Side-chain replacements in a minibinder against a glucose transporter EIIB domain

The target is the PTS EIIB type-1 domain of the PTS system glucose-specific EIICB component from Buchnera aphidicola subsp. Acyrthosiphon pisum.

Target sequence: NEIAPYIITALGGKNNIKNLDACITRLRITVSDISKVKQKDLKNIGAAGIIISGSGIQVVFGTRSENIKTAMDECIKNI

Starting binder sequence: GEEEEEEEIKEELEYLLDLLFDYGEKNKKIRKKWIRKIIRFVKKNGVTFELEKGGATFYVNEDNEYWFPFEDEEDKKIVEKVLKEQ

Structure prediction before any mutation:
């Protein structure tokens, strides 16, 4: 939950995040501008995989993914 | 055509990576199996890739990019070994 602000920044900030969801092992994000995504930052945060397809990005965090999504939702509400 | 072939490669690579990400975490033999399959697939199909100290990145086209980390030296050794296969 402490990593949520860093993930949001690495995704280009809340205004770059069009959709945020999670499955069992991954965050599923649609972004407005994929060039604003800082992959190195996601790797440093501890991502176990990154999949980019157009404006869609999946970031693997394993079973923590739903908790991370919830924390990110809370951060986005408070910004 | 070329776009259909890229889509088939993209779909299969994503499928193999799904297996690695969803099932490879808890069992090193399973992780090793999927890494080998991914690298053999990448090599067979001429997928552009870059090896870094900490992981591998695959590029199918401008829009499709995939990365997984080397969790230990064994992952890196497997990748290097498979790349040397005839």
């Amino acid at each position: 939950n402490e990593i949520a602000p860093y993930i949001i920044t690495a995704l280009g900030g809340k205004n770059n995040i069009k959709n945020l969801d999670a499955c069992i092992t991954r965050l599923r994000i649609t972004v407005s501008d994929i060039s604003k995504v800082k992959q190195k930052d996601l790797k440093n945060i501890g991502a176990a995989g990154i999949i980019i397809s157009g404006s869609g990005i999946q970031v693997v965090f394993g079973t923590r993914s739903e908790n991370i999504k919830t924390a990110m939702d809370e951060c986005i509400k408070n910004i | 055509g070329e776009e259909e072939e890229e889509e088939e490669i993209k779909e299969e690579l994503e499928y193999l990576l799904d297996l690695l990400f969803d099932y490879g975490e808890k069992n090193k033999k399973i992780r090793k199996k999927w890494i080998r399959k991914i690298i053999r697939f990448v090599k067979k199909n001429g997928v552009t890739f870059e090896l870094e100290k900490g992981g591998a990145t695959f590029y199918v086209n401008e829009d499709n990019e995939y990365w997984f980390p080397f969790e230990d030296e064994e992952d890196k050794k497997i990748v290097e070994k498979v790349l040397k296969e005839q």

All structures and outcomes here are computed predictions of the interface, not measurements.

Round 1 makes the binder replacements p.Asp63Tyr, p.Glu65Met and p.Pro69Asn. Loop residue Asp63 pairs backbones with target Gly54. In strand 3, Glu65 hydrogen-bonds to target Gln39 and pairs with target Ile52, while Pro69 rests on target Ala48. Predicted binding improves, and this design becomes the parent. Met65 lies against target Gln39 and Ile52, and Asn69 adds a backbone hydrogen bond to target Ala48. Proline lacks an amide hydrogen, so replacing it plausibly extends the strand pairing, though no replacement is tested alone.

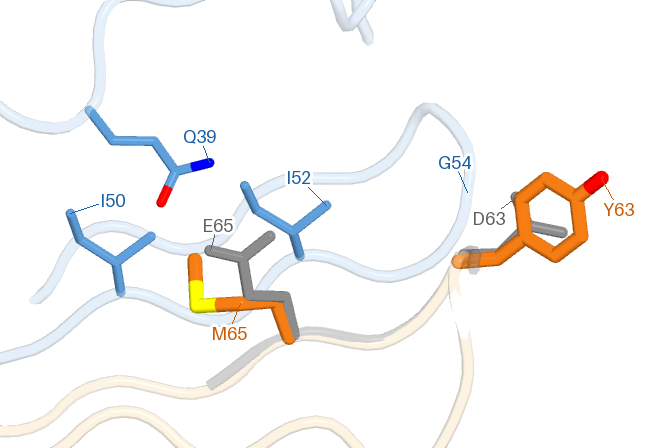
Replacements p.Glu65Met and p.Asp63Tyr, old side chains gray and new orange, with target Gln39, Ile50, Ile52 and Gly54 in blue. Dashes in these pictures mark polar contacts in a single prediction; some don't hold up in repeat predictions, and the text doesn't count them.

Round 2 tries p.Met65Tyr, p.Tyr66Trp and p.Phe68Leu. Met65 contacts target Gln39 and Ile52, Tyr66 covers target Ile51, and Phe68 grazes target Ala48 and Gly49. Predicted binding moves sharply downward. Tyr65 and Trp66 keep those partners, but in helix 1, Phe21 loses target Gly49 and Ile51, and Asp22 loses target Thr25. Resizing the strand's side chains may displace the helix.

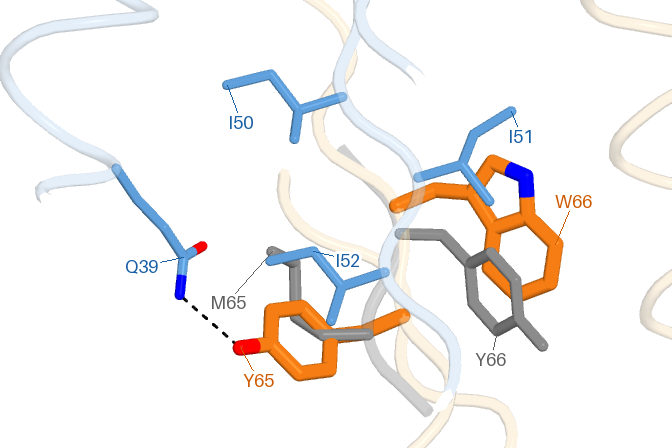
Replacements p.Met65Tyr and p.Tyr66Trp beside target Gln39, Ile51 and Ile52.

Round 3 combines p.Tyr66Met, p.Asn69Lys and p.Val82Ile. Tyr66 meets target Ile51, Asn69 meets target Ala48, and Val82 in helix 3 has no lasting target contact. The set greatly weakens predicted binding. No reliable bound arrangement emerges, so contacts cannot explain the loss.

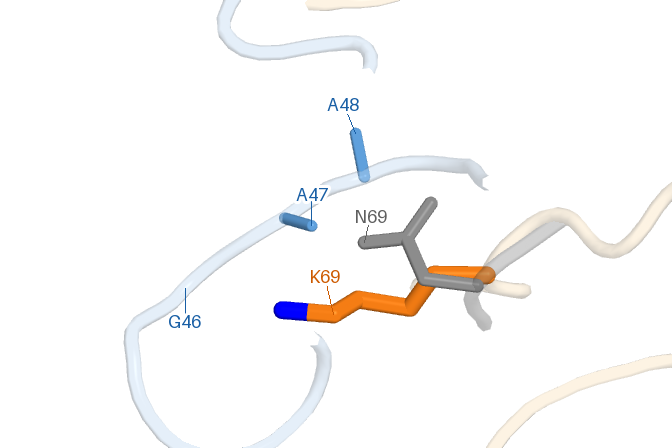
Replacement p.Asn69Lys with target Gly46, Ala47 and Ala48.

Round 4 makes only p.Phe68Val, removing a ring that skims target Ala48 and Gly49. This renders the binder less potent in prediction. Val68 still brushes target Ala48, but Phe21 leaves target Ile51, and Asp22 loses its bonds to target Thr25 and Arg26. Phe68 probably helps position helix 1, despite touching little of the target itself.

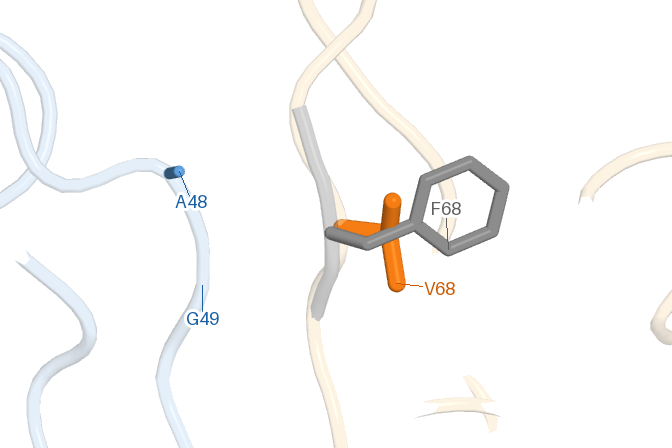
Replacement p.Phe68Val near target Ala48 and Gly49.

Round 5 introduces p.Tyr63Gln, p.Tyr66Pro and p.Trp67Met. Tyr63 pairs with target Gly54, Tyr66 contacts target Ile51, and Trp67 spreads across target Lys43 and Ala47 through Ile50, pairing backbones with the last. The variant shows far poorer predicted binding and cannot be placed with confidence. Proline may interrupt the strand while methionine gives up the broad indole surface, but their effects cannot be separated.

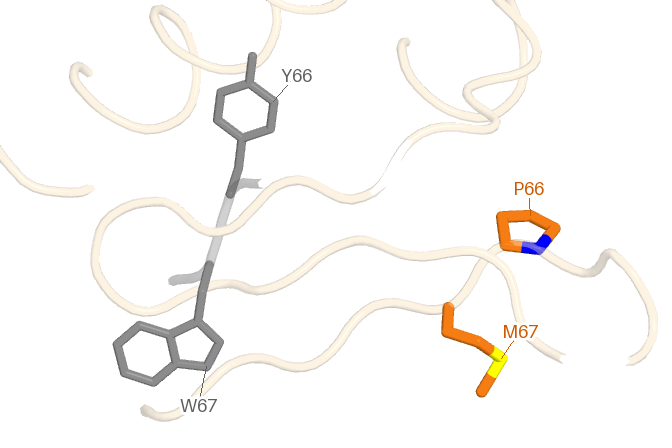
Replacements p.Trp67Met and p.Tyr66Pro, with the old binder overlaid on the new pose and no target residue near enough to draw.

Round 6 joins p.Asp18Tyr and p.Asp22Tyr to p.Phe68Val. Both aspartates form salt bridges with target Arg26, Asp22 also bonds to target Thr25, and Phe68 grazes target Ala48 and Gly49. The prediction is a regression from the parent. The bridges vanish, Tyr22 meets target Ile24, and binder Glu25 reaches target Gly62 and Thr63. Phe21 again loses target Ile51. Since Val68 alone is unfavorable, the tyrosines' share is uncertain.

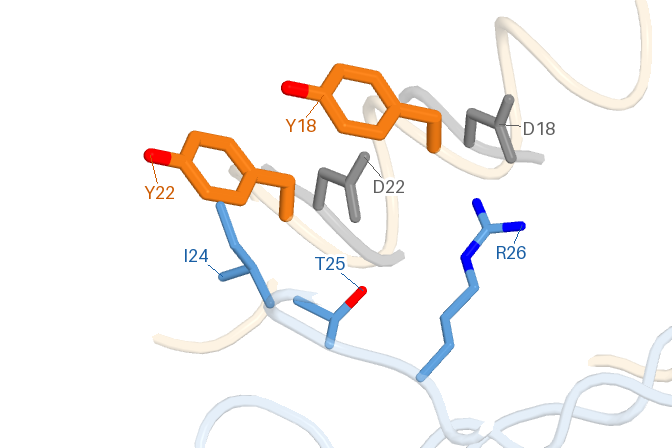
Replacements p.Asp22Tyr and p.Asp18Tyr beside target Ile24, Thr25 and Arg26.

Round 7 tests p.Asp18Ser, p.Asn64Val and p.Asn69Arg, whose old residues bond to target Arg26, Ser53 and Ala48, respectively. Predicted binding moves in neither direction, and the parent stays. Ser18 hydrogen-bonds to target Arg26, Val64 leans on target Ser53, and Arg69 reaches the backbone of target Lys43 and Ala47. These gains may offset the lost salt bridges to target Arg26.

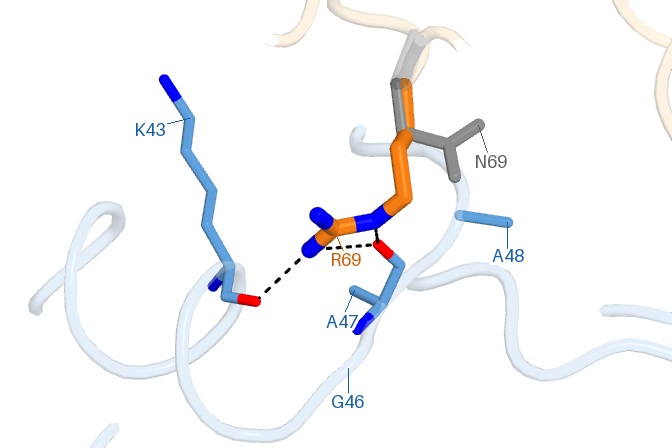
Replacement p.Asn69Arg with target Lys43, Gly46, Ala47 and Ala48.

Round 8 makes p.Asn64Asp, p.Met65Lys and p.Asn69Ala. Asn64 bonds to target Ser53, Met65 touches target Gln39 and Ile52, and Asn69 pairs with target Ala48. The set leaves predicted binding about as it is and is not kept. Asp64 adds a bond to the backbone of target Gly54. Lys65 loses the methionine's packing, but it and Ala69 preserve the backbone pairing, which may explain the tolerance.

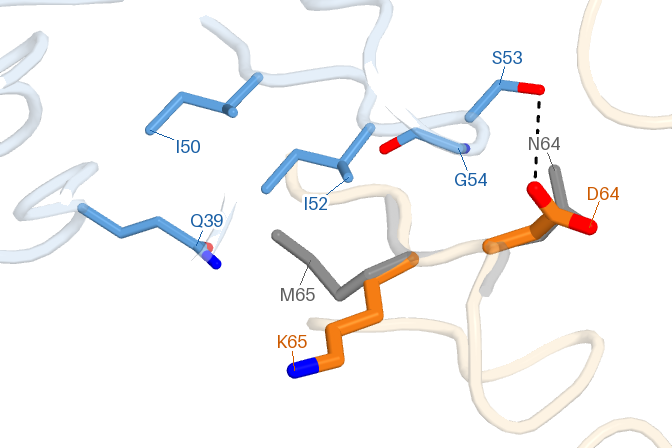
Replacements p.Met65Lys and p.Asn64Asp near target Gln39, Ile52, Ser53 and Gly54.

Round 9 combines p.Tyr63Lys, p.Met65Lys and p.Asn69Arg, at positions paired with target Gly54, Ile52 and Ala48. They render the binder more potent in prediction, giving a new parent. The pairing persists, and Arg69 again bonds to the backbone of target Lys43 and Ala47, now with the helix salt bridges intact. Its guanidinium suits exposed carbonyl oxygens and probably helps, although the lysines may contribute.

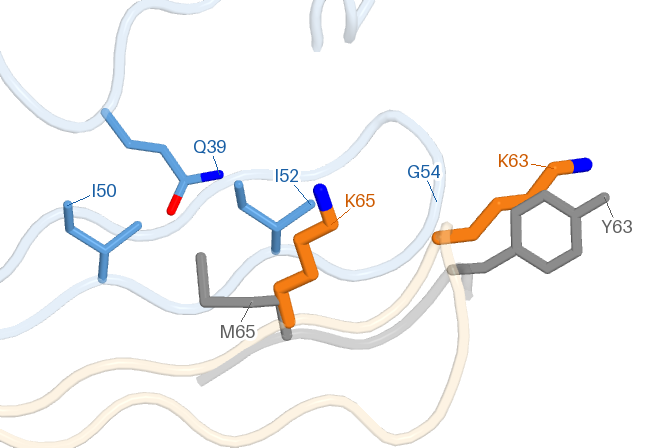
Replacements p.Met65Lys and p.Tyr63Lys beside target Gln39, Ile50, Ile52 and Gly54.

Round 10 tries p.Asp18Asn, p.Asp22Glu and p.Lys63Gly, changing the aspartates that bridge to target Arg26 and the residue paired with target Gly54. The variant shows poorer predicted binding. Gly63 retains the pairing and Asn18 hydrogen-bonds to target Arg26, but Glu22 scarcely engages target Thr25 or Arg26. Phe21 also loses target Arg26, and Arg69 loses target Lys43. Side-chain length may matter at position 22, and glycine may loosen the loop.

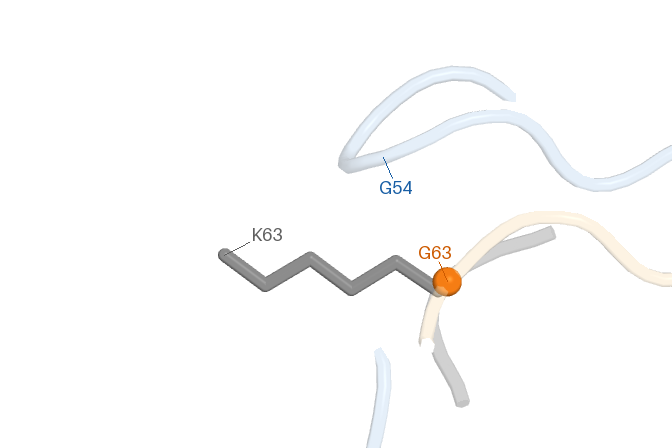
Replacement p.Lys63Gly opposite target Gly54.

Round 11 introduces p.Leu16Met, p.Lys29Ala and p.Asn64Val. The first two sit in helices without steady target contact, while Asn64 bonds to target Ser53. The prediction is essentially no change from the parent, which is retained. Val64 substitutes packing for the hydrogen bond, and Phe21 slips off target Arg26, suggesting that neither lost contact is essential.

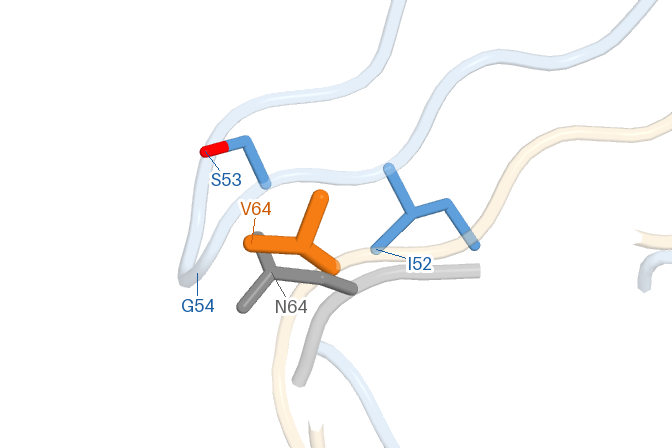
Replacement p.Asn64Val with target Ile52, Ser53 and Gly54.

Round 12 makes p.Glu62Lys, p.Asn64Asp and p.Arg69Ala. Loop residue Glu62 has no regular target partner, Asn64 bonds to target Ser53, and Arg69 engages target Lys43, Ala47 and Ala48. Predicted binding moves downward. Ala69 keeps only target Ala48, and Asp64 bonds to target Gly54 as Lys63 loses its pairing there. Weakening at both ends of the strand is a likely cause.

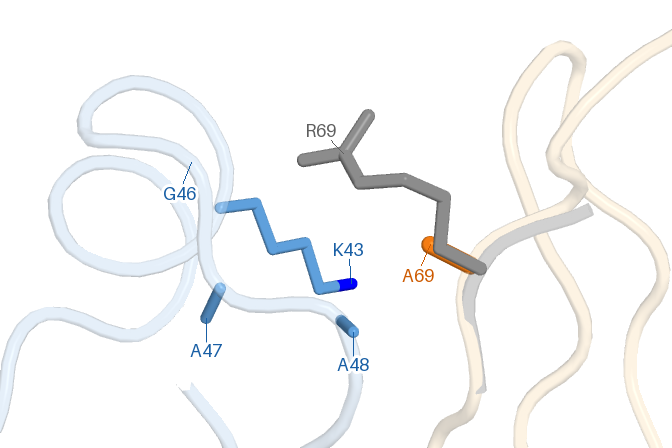
Replacement p.Arg69Ala near target Lys43, Gly46, Ala47 and Ala48.

Round 13 repeats p.Asn64Asp and p.Arg69Ala, this time with p.Lys65Arg, at the position paired with target Ile52. The set slightly weakens predicted binding. Arg65 keeps that pairing, but the same bonds disappear at both strand ends. Asp64 and Ala69 may have been tolerated in round 8 because that parent had no Arg69 to lose and position 63 stayed paired.

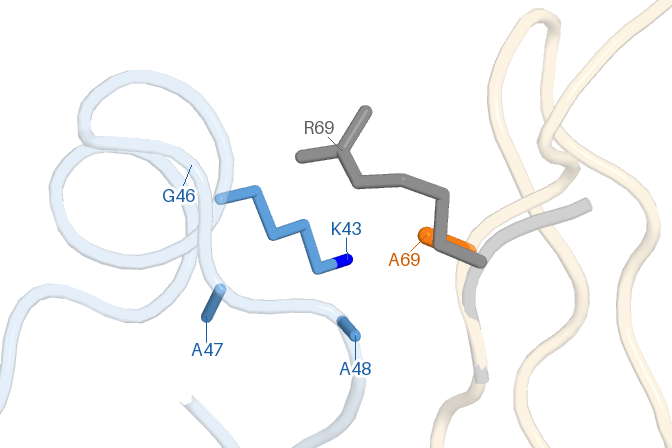
Replacement p.Arg69Ala beside target Lys43 and Gly46 through Ala48.

Round 14 tests p.Phe21Thr, p.Lys63Trp and p.Asn64Val. Phe21 nestles among target Arg26, Gly49, Ile51 and Val60, while Lys63 and Asn64 bond to target Gly54 and Ser53. The replacements render the binder far less potent in prediction. Thr21 reaches only target Thr25 and Val60, and Asp22 loses its bonds. Because Trp63 stays paired and Val64 is tolerated elsewhere, the likeliest cause is that small, polar threonine cannot cover this largely hydrophobic patch.

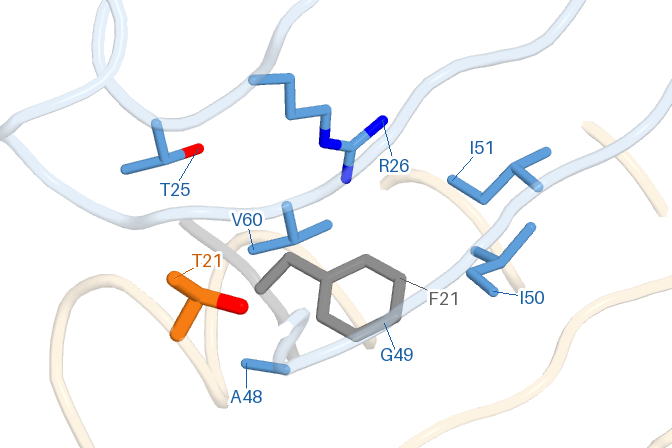
Replacement p.Phe21Thr among target Thr25, Arg26, Gly49, Ile51 and Val60.

Round 15 combines p.Lys63Trp, p.Tyr66Leu and p.Arg69Phe. Lys63 pairs with target Gly54, Tyr66 covers target Ile51, and Arg69 bonds to target Lys43, Ala47 and Ala48. The variant shows far poorer predicted binding, with no dependable complex to inspect. Phenylalanine cannot supply arginine's side-chain hydrogen bonds, but neither can alanine, so the size of the loss remains unexplained.

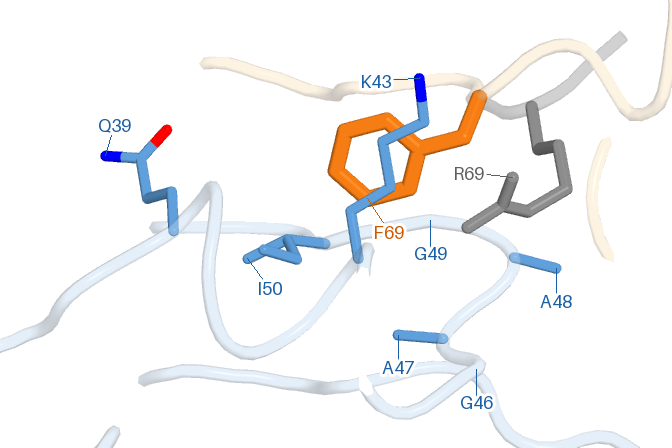
Replacement p.Arg69Phe with target Gln39, Lys43 and Gly46 through Ile50.

Round 16 makes only p.Thr57Asp, in strand 2, where threonine lightly brushes target Lys43. The prediction is an improvement on the parent, and the replacement is kept. Asp57 forms a salt bridge with target Lys43, which binder Glu52 also engages. The gain belongs to this replacement and probably reflects better charge complementarity.

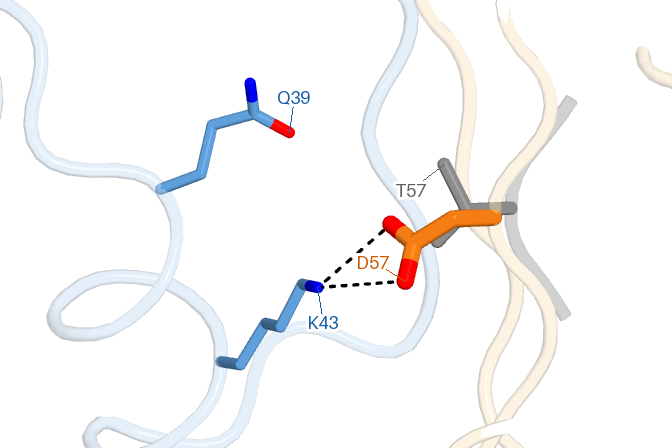
Replacement p.Thr57Asp near target Gln39 and Lys43.

Round 17 tries p.Asp18Ser, p.Asn64Val and p.Tyr66Met, whose old residues contact target Arg26, Ser53 and Ile51, respectively. Predicted binding stays about level, and the parent stands. Each new residue keeps its partner, although binder Lys10 and Glu14 lose their bonds to target Ser53, and Glu14 turns to target Gln58. Flexible, nonpolar methionine apparently can replace the ring here, so it is unlikely to explain round 3 alone.

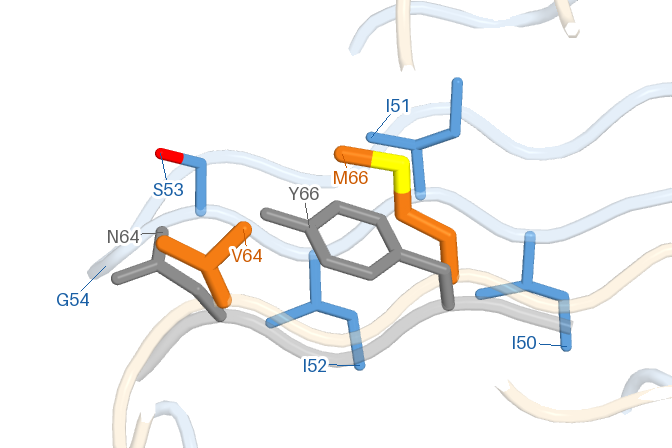
Replacements p.Asn64Val and p.Tyr66Met along target Ile50 through Gly54.

The best design is that of round 16, predicted to bind far better than the start and modelled with a confident interface. Relative to the start, it carries p.Thr57Asp, p.Asp63Lys, p.Glu65Lys and p.Pro69Arg.

Final binder sequence: GEEEEEEEIKEELEYLLDLLFDYGEKNKKIRKKWIRKIIRFVKKNGVTFELEKGGADFYVNEKNKYWFRFEDEEDKKIVEKVLKEQ

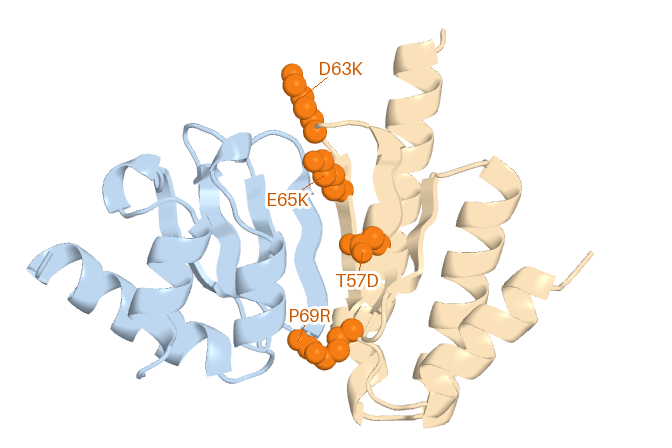
The final complex, with the target pale blue, the binder pale orange and side chains that differ from the start as orange spheres.

The predictions favor a binder whose positions 63, 65, 67 and 69 pair backbones with target Gly54, Ile52, Ile50 and Ala48. Broad aromatic side chains accompany that pairing: Trp67 over target Lys43 and Ala47 through Ile50, and Phe21 against target Ile51 and Val60, apparently supported by Phe68. Around them, the predictions favor acids at 52 and 57 for target Lys43, aspartate at 22 for target Thr25 and Arg26, and arginine at 69 for the target's backbone carbonyls.

There is room for serine at binder position 18, valine at 64, varied side chains at 63 and 65, and, in some settings, methionine at 66. The predictions disfavor shrinking Phe68 and, judging from combined replacements, shrinking Phe21 or Trp67, replacing Asp22 or Arg69, and placing proline in the pairing strand.